User: A leucine sits on an exposed strand of my target, the Saccharomycetales transcription factor Pcc1, next to a helix. How does my 67-residue minibinder meet that site?

Target: MATSLPYTLNLSIPFESARQAEIACKTLSPDPILKVNELNVKYSHDSNTLTCAFSGVSDRVIRVAVSNVIDNIKTIIECMDEFDGKEDELFQ

Starting binder: GTTITITRRPDGGLTITAIITRPDLPGFVIIITITLPRDGGPVSEDDIERVLNLALDTVERVIRVFF

Structure prediction before any mutation:
């Protein structure tokens, strides 16, 4: 594609189980990206690891997006800890 | 433990990898990989500084949130 997003950041975060990583991935995915020409964020999971892939026009756009995703992941982890393995019922 | 590796690619681009571990938790590893530019090619010294600062800021936030 002709649109250039030269800054790339990949963040890999381990969870206690593959189920937790899958639920986190699905909870973070997929909100429409309203600034698609400035930022792209993709989530994936493999085994117990969640990977967040960012591409952006600048370091500042990436920094803001990463901060938001890290905060969201913290919230997801706190919910998982509170429900002790019942994450399916919490995160439809 | 945090390890930061900075690699210049043969095309002149930059990759920074940060690996964040706890020695008492061998399976707990957070990995941050930053690449500039995504599609290859050289980077300016100003862009190197921006990417390094992005890497350090991201490592700091990861540590604050997860440790």
């Amino acid at each position: 594609m002709a649109t250039s997003l030269p800054y790339t950041l990949n963040l890999s975060i381990p969870f206690e189980s593959a189920r937790q990583a899958e639920i986190a991935c699905k909870t973070l995915s997929p909100d429409p990206i309203l600034k698609v020409n400035e930022l792209n964020v993709k989530y994936s999971h493999d085994s117990n690891t969640l990977t967040c892939a960012f591409s952006g026009v600048s370091d500042r756009v990436i920094r803001v997006a990463v901060s938001n995703v890290i905060d969201n992941i913290k919230t997801i982890i706190e919910c998982m800890d509170e429900f002790d393995g019942k994450e399916d019922e919490l995160f439809q | 433990g945090t390890t930061i590796t900075i690699t210049r690619r043969p095309d002149g681009g930059l990759t920074i990898t940060a690996i964040i571990t706890r020695p008492d938790l061998p399976g707990f590893v957070i990995i941050i990989t930053i690449t500039l530019p995504r599609d290859g090619g050289p980077v300016s010294e100003d862009d190197i500084e921006r990417v390094l600062n992005l890497a350090l800021d991201t490592v700091e936030r990861v540590i604050r949130v997860f440790f």

Expert: The binder's third strand pairs with the target strand from Thr8 to Ser12, while its helix lies against the target's helix. Binder Ile32, Ile34, Leu54 and Thr58 surround that leucine, target Leu9. All structures and binding effects here are computed and would need testing at the bench.

User: The first trial mutates binder Ile31 to Tyr, Ile34 to Thr and Phe66 to Met. What happens?

Expert: Predicted affinity decreases. Tyr31 keeps the backbone hydrogen bond to target Ser12, but Thr34 only grazes target Leu9. At the helix end, Phe66 touches target Ile13, Ile73 and Ile77, whereas Met reaches Ile13 and Ile70. Weaker hydrophobic packing is a plausible cause, though no mutation is isolated. The start remains the baseline.

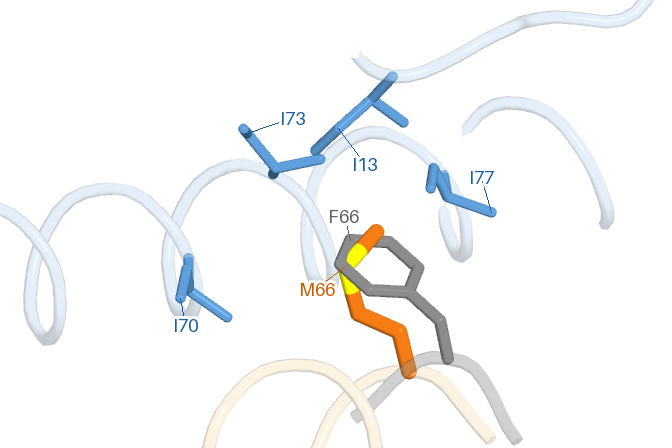
Phe66 to Met near target Ile13, Ile70, Ile73 and Ile77, with the old side chain gray, the new orange and the target blue. These views use one predicted model apiece and draw its polar contacts as dashes; some don't hold up in repeat predictions, and the text doesn't count them.

User: What about Ile30 to Glu, on the pairing strand?

Expert: This is a far poorer predicted binder, with no reliable placement on the target. Ile30 lightly touches target Leu11, Ser12 and Pro14, so a charge may be hard to accommodate in these largely nonpolar surroundings.

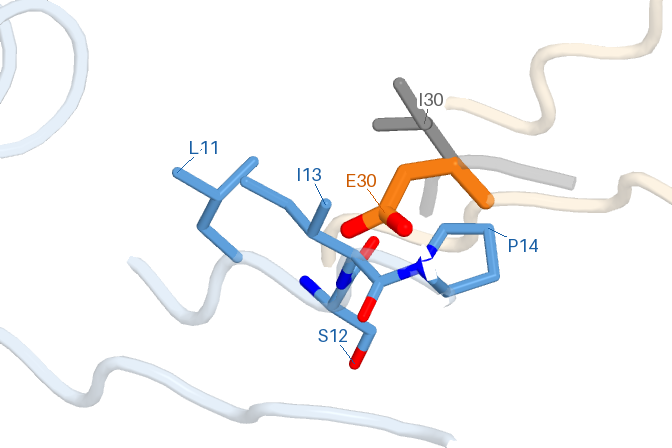
Ile30 to Glu, overlaid on the earlier pose, with target Leu11, Ser12, Ile13 and Pro14.

User: And Thr35 to Tyr, Leu36 to Tyr and Leu54 to Gln?

Expert: Predicted affinity decreases sharply, and the binding geometry becomes uncertain. In the baseline, Thr35 pairs with target Thr8, Leu36 covers target Pro6 and Tyr7, and Leu54 nestles among target Leu9, Asp59, Ile62 and Arg63. Either the bulky rings or the polar Gln could be responsible.

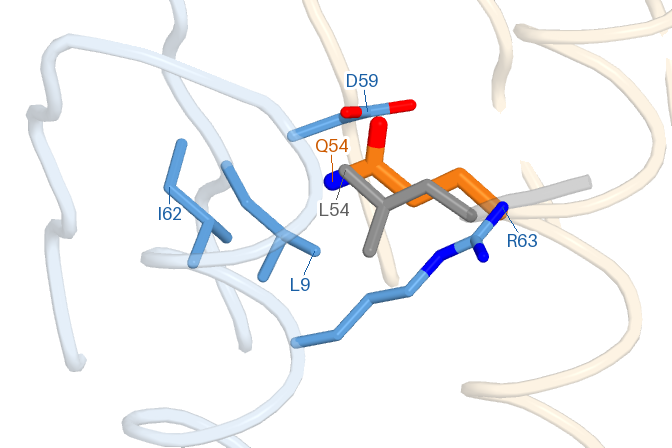
Leu54 to Gln, with target Leu9, Asp59, Ile62 and Arg63.

User: Next is Asp47 to Gln, Leu54 to Pro and Val65 to Arg.

Expert: The result is a much poorer predicted binder, without a dependable docking position. Asp47 originally hydrogen bonds to target Tyr7, and Val65 rests against target Ile70 and Lys74. Proline tends to break helices and Arg could repel Lys74, but their effects cannot be separated.

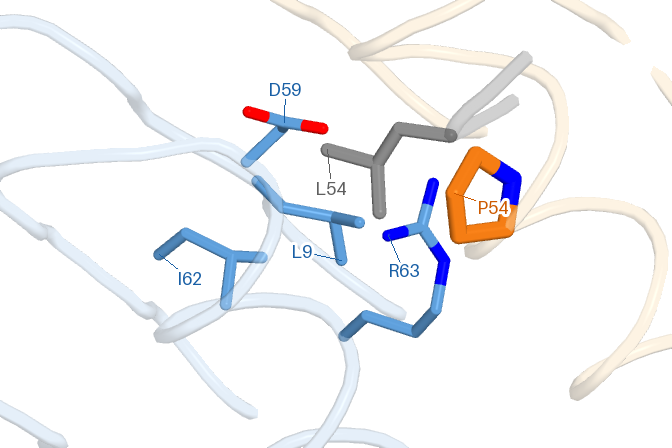
Leu54 to Pro, overlaid on the earlier pose, with target Leu9, Asp59, Ile62 and Arg63.

User: How does Leu36 to Ile do alone?

Expert: It decreases predicted affinity. Leu lies against target Pro6 and Tyr7, while Ile holds neither consistently. Binder Pro37 picks up Tyr7 and Thr35 adds hydrogen bonds to target Thr8, but binder Arg61 loses its salt bridge to target Asp71 and Val65 leaves target Ile70. The losses apparently outweigh the gains.

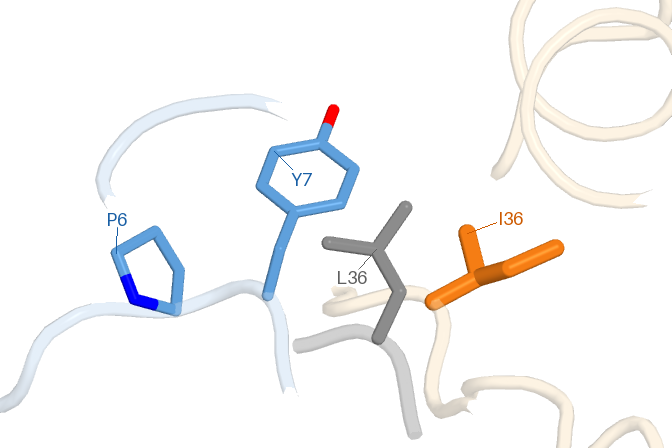
Leu36 to Ile, with target Pro6 and Tyr7.

User: Suppose Leu36 to Ile comes with Thr58 to Ser and Val65 to Glu.

Expert: Predicted affinity decreases steeply, leaving no trustworthy model of the complex. Ser lacks the methyl group that Thr58 can offer target Leu9, and Glu puts a charge where Val65 meets target Ile70 and Lys74. These mutations probably add to the cost of Ile36.

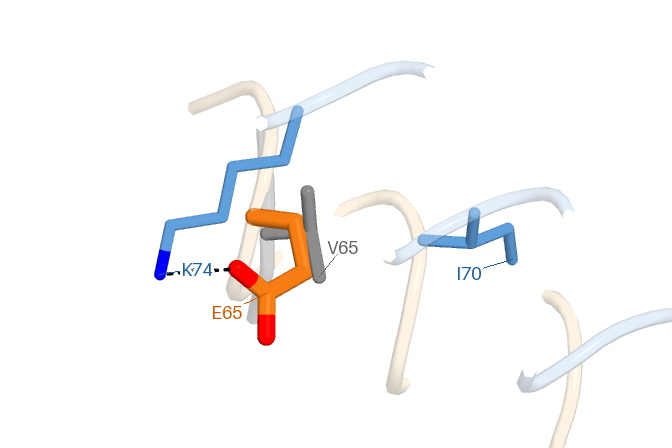
Val65 to Glu, with target Ile70 and Lys74.

User: What about Thr33 to Ser, Asp47 to Met and Leu54 to Trp?

Expert: This too is a far poorer predicted binder that cannot be placed reliably. Thr33 pairs with target Asn10, and Ser favors strands less. Met cannot reproduce Asp47's hydrogen bond to target Tyr7, and Trp may crowd the space Leu54 fills. Any of these could contribute.

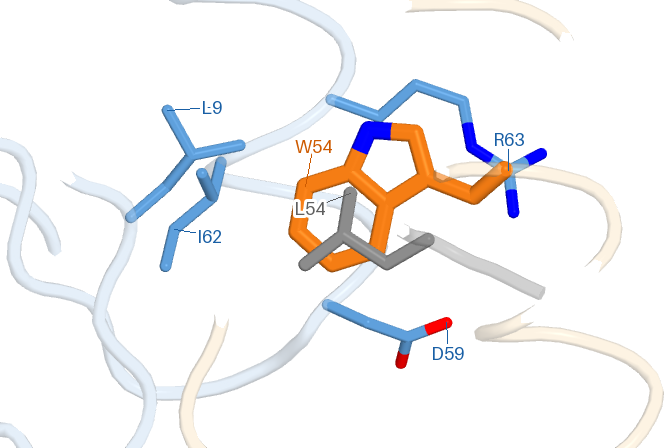
Leu54 to Trp, with target Leu9, Asp59, Ile62 and Arg63.

User: And Leu36 to Val?

Expert: Predicted affinity is about unchanged, so the baseline stays. Val gives up target Pro6 but keeps Tyr7, while binder Arg38 gains target Thr8 and Arg50 forms a salt bridge with target Asp59. Val branches near the backbone just as Ile does, so branching alone cannot explain the Ile result.

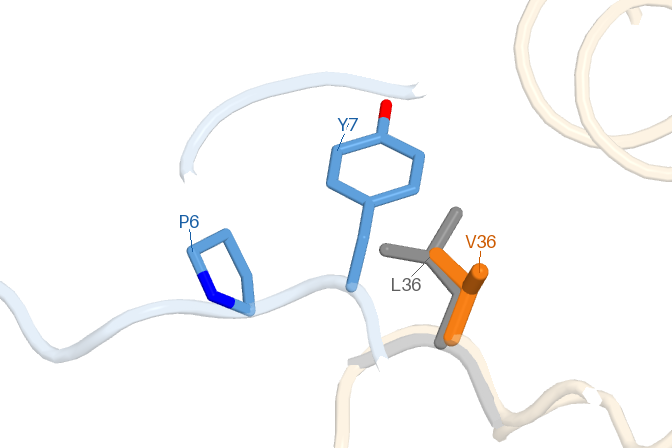
Leu36 to Val, with target Pro6 and Tyr7.

User: What does Ile31 to Thr do?

Expert: Predicted affinity increases, making this the new baseline. Both residues form the same backbone hydrogen bond with target Ser12. The gains lie elsewhere: binder Arg38 meets target Thr8, and Phe66 adds target Ile70 and Lys74. Thr suits strands and may subtly reseat the binder, but its own contacts do not explain the gain.

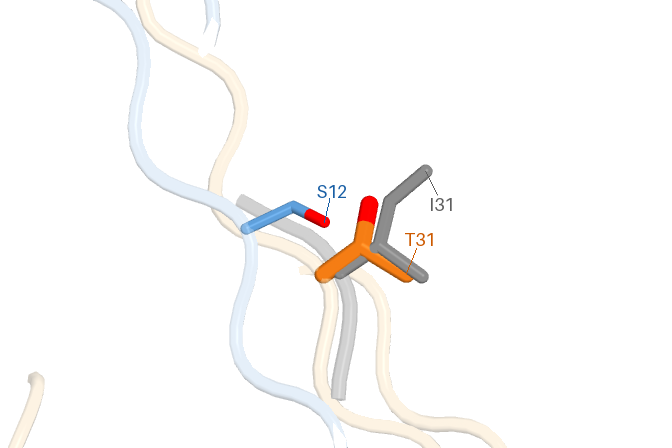
Ile31 to Thr, with target Ser12.

User: On that baseline, what about Ile20 to Leu, Pro37 to Glu and Gly41 to Asn?

Expert: Together they make a better predicted binder, and all are carried forward. Pro37 only brushes target Pro6, whereas Glu37 rests against it and forms a backbone hydrogen bond, using an amide hydrogen that proline lacks. Binder Arg38 gives up its Pro6 contacts, and Thr35 alters its hydrogen bonding to target Thr8. Positions 20 and 41 make no lasting target contact, but could matter through the fold, so Glu37 cannot take sole credit.

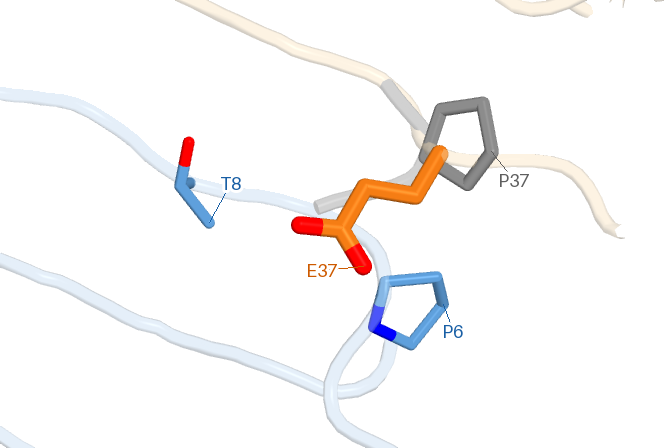
Pro37 to Glu, with target Pro6 and Thr8.

User: Does Asp47 to Glu matter?

Expert: Predicted affinity hardly moves, and the baseline is kept. Asp47 by now only skims target Tyr7, and Glu has no consistent contact, so there seems little to lose. Binder Phe66 also drops target Ile73, at no evident cost.

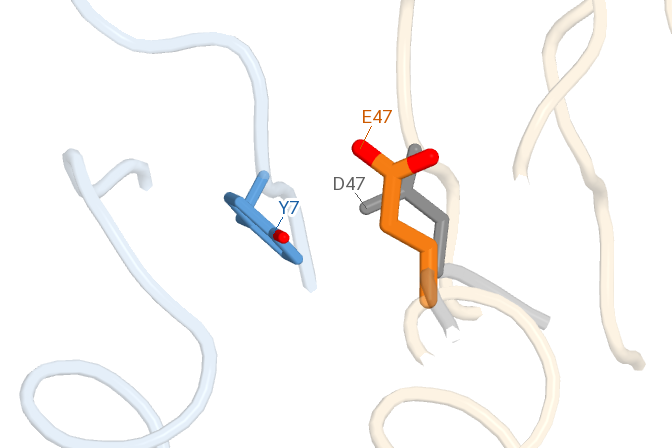
Asp47 to Glu, with target Tyr7.

User: How about Ile34 to Leu?

Expert: It is a comparable predicted binder and is not retained. Leu still covers target Leu9, as a similar hydrophobic side chain might. Binder Arg61 gains target Ile70, while Val51 loses target Tyr7, Leu54 loses Leu9, and Thr35 drops a hydrogen bond to target Thr8.

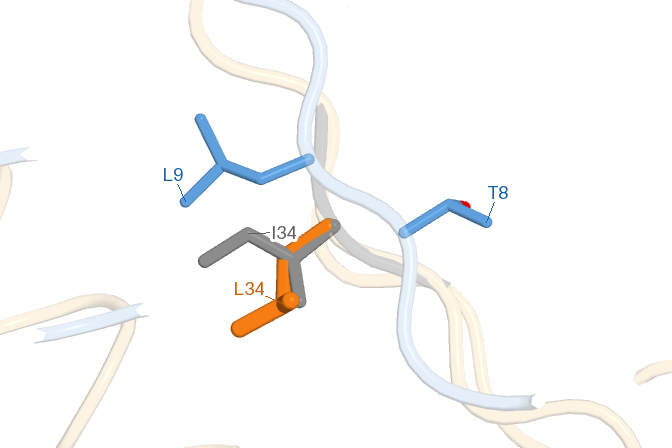
Ile34 to Leu, with target Thr8 and Leu9.

User: And Asn53 to Asp, in the helix?

Expert: Predicted affinity holds level, as does the baseline. An acid might attract target Arg63, but Asp, like Asn, only grazes it and forms no salt bridge.

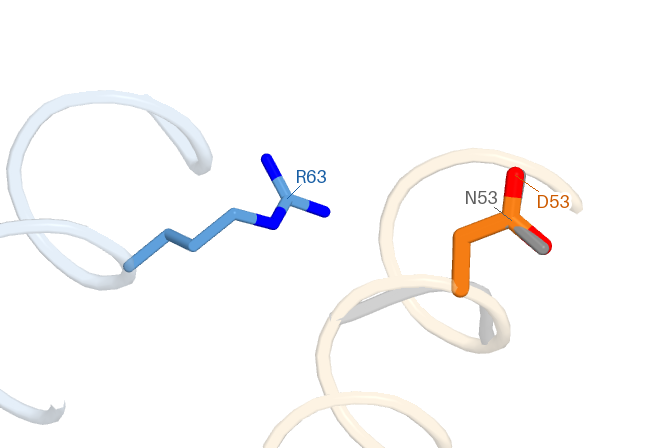
Asn53 to Asp, with target Arg63.

User: What follows from Thr31 to Asn, Leu36 to Ile and Asp57 to Tyr?

Expert: Predicted affinity decreases, so these are set aside. Asn31 keeps the bond to target Ser12, and Ile36 touches target Tyr7 but not Pro6. Tyr57 trades the salt bridge with target Arg63 for packing against it and a hydrogen bond to target Ser67. Binder Arg61 stops packing against Ser67 and pairs with target Asp71. The lost Arg63 bridge may matter, but Ile36 is also unfavorable alone.

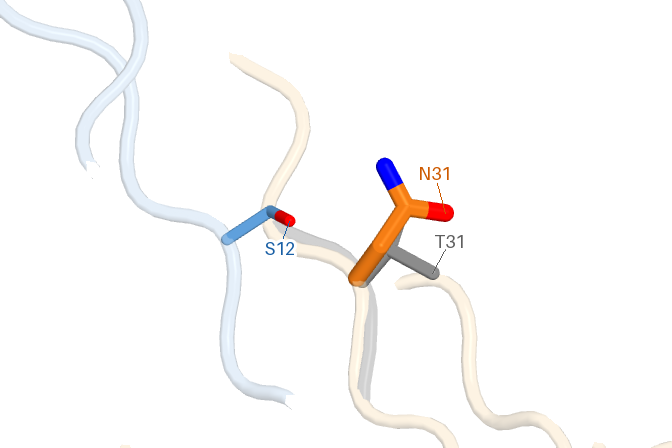
Thr31 to Asn, with target Ser12.

User: What about Ile34 to Val?

Expert: There is little change in predicted affinity, and Ile stays. The smaller Val still reaches target Leu9, suggesting some latitude in size. Binder Arg61 gains target Ile70, and Thr35 loses a hydrogen bond to target Thr8.

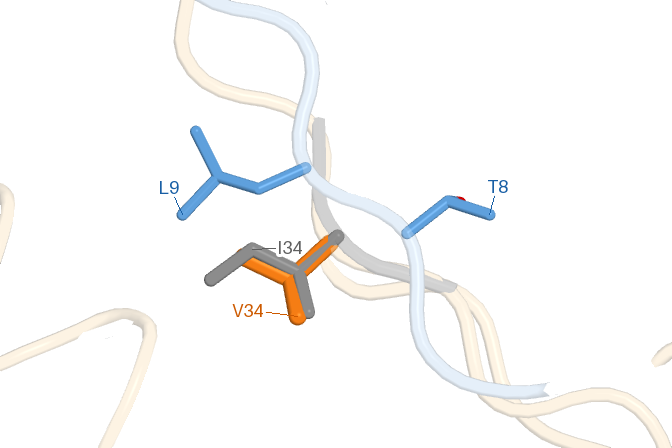
Ile34 to Val, with target Thr8 and Leu9.

User: And Arg61 to Ser?

Expert: The predicted binder is about as good, leaving the baseline in place. Arg touches and hydrogen bonds to target Ser67, while Ser merely brushes target Ile70. That hydrogen bond appears dispensable, perhaps because water can substitute.

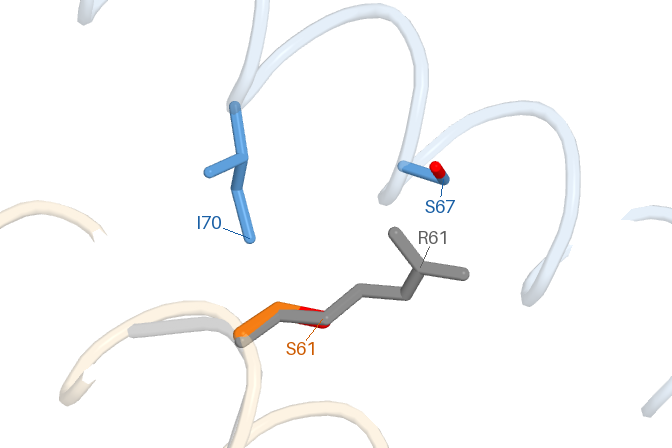
Arg61 to Ser, with target Ser67 and Ile70.

User: What does Val62 to Thr do?

Expert: Predicted affinity is essentially the same, and Val stays. These similarly shaped residues both make only glancing contact with target Leu11 and Ile70, which may explain why a hydroxyl is tolerated.

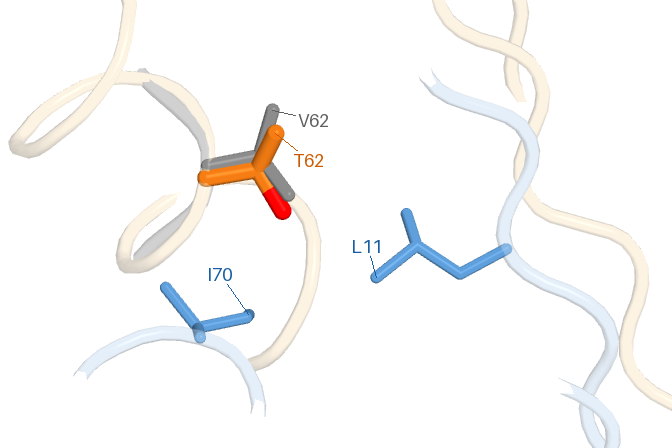
Val62 to Thr, with target Leu11 and Ile70.

User: Which design is best overall, and what does this target want?

Expert: The best predicted binder carries Ile20 to Leu, Ile31 to Thr, Pro37 to Glu and Gly41 to Asn, and its interface is modelled with confidence.

Final binder: GTTITITRRPDGGLTITAILTRPDLPGFVITITITLERDGNPVSEDDIERVLNLALDTVERVIRVFF

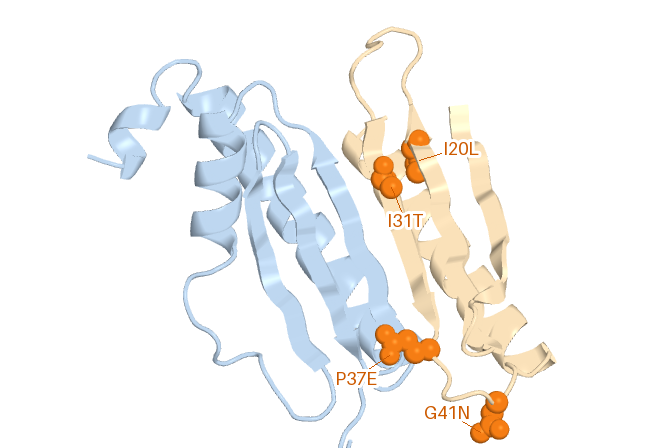
The final complex, with the target pale blue, the binder pale orange and side chains that differ from the start as orange spheres.

The predictions favor a binder strand whose positions 31, 33, 35 and 37 pair with target Ser12, Asn10, Thr8 and Pro6. Thr is preferred at 31, and Glu at 37 is supported as part of a combination. Nonpolar residues suit the face alongside: Ile30 against target Ile13, Ile32 and Ile, Leu or Val at 34 against target Leu9, and Leu or Val at 36 against target Tyr7.

On the binder helix, they favor keeping Leu54 and Thr58 over target Leu9, Val65 and Phe66 against the target's isoleucines, and Asp57 opposite target Arg63, although these positions are tested only in combinations. Binder positions 47, 53, 61 and 62 tolerate the single mutations tried. The predictions argue against Glu at 30 and Ile at 36 and, less specifically, against combinations that put polar, bulky or helix-breaking residues at 54 or a charge at 65.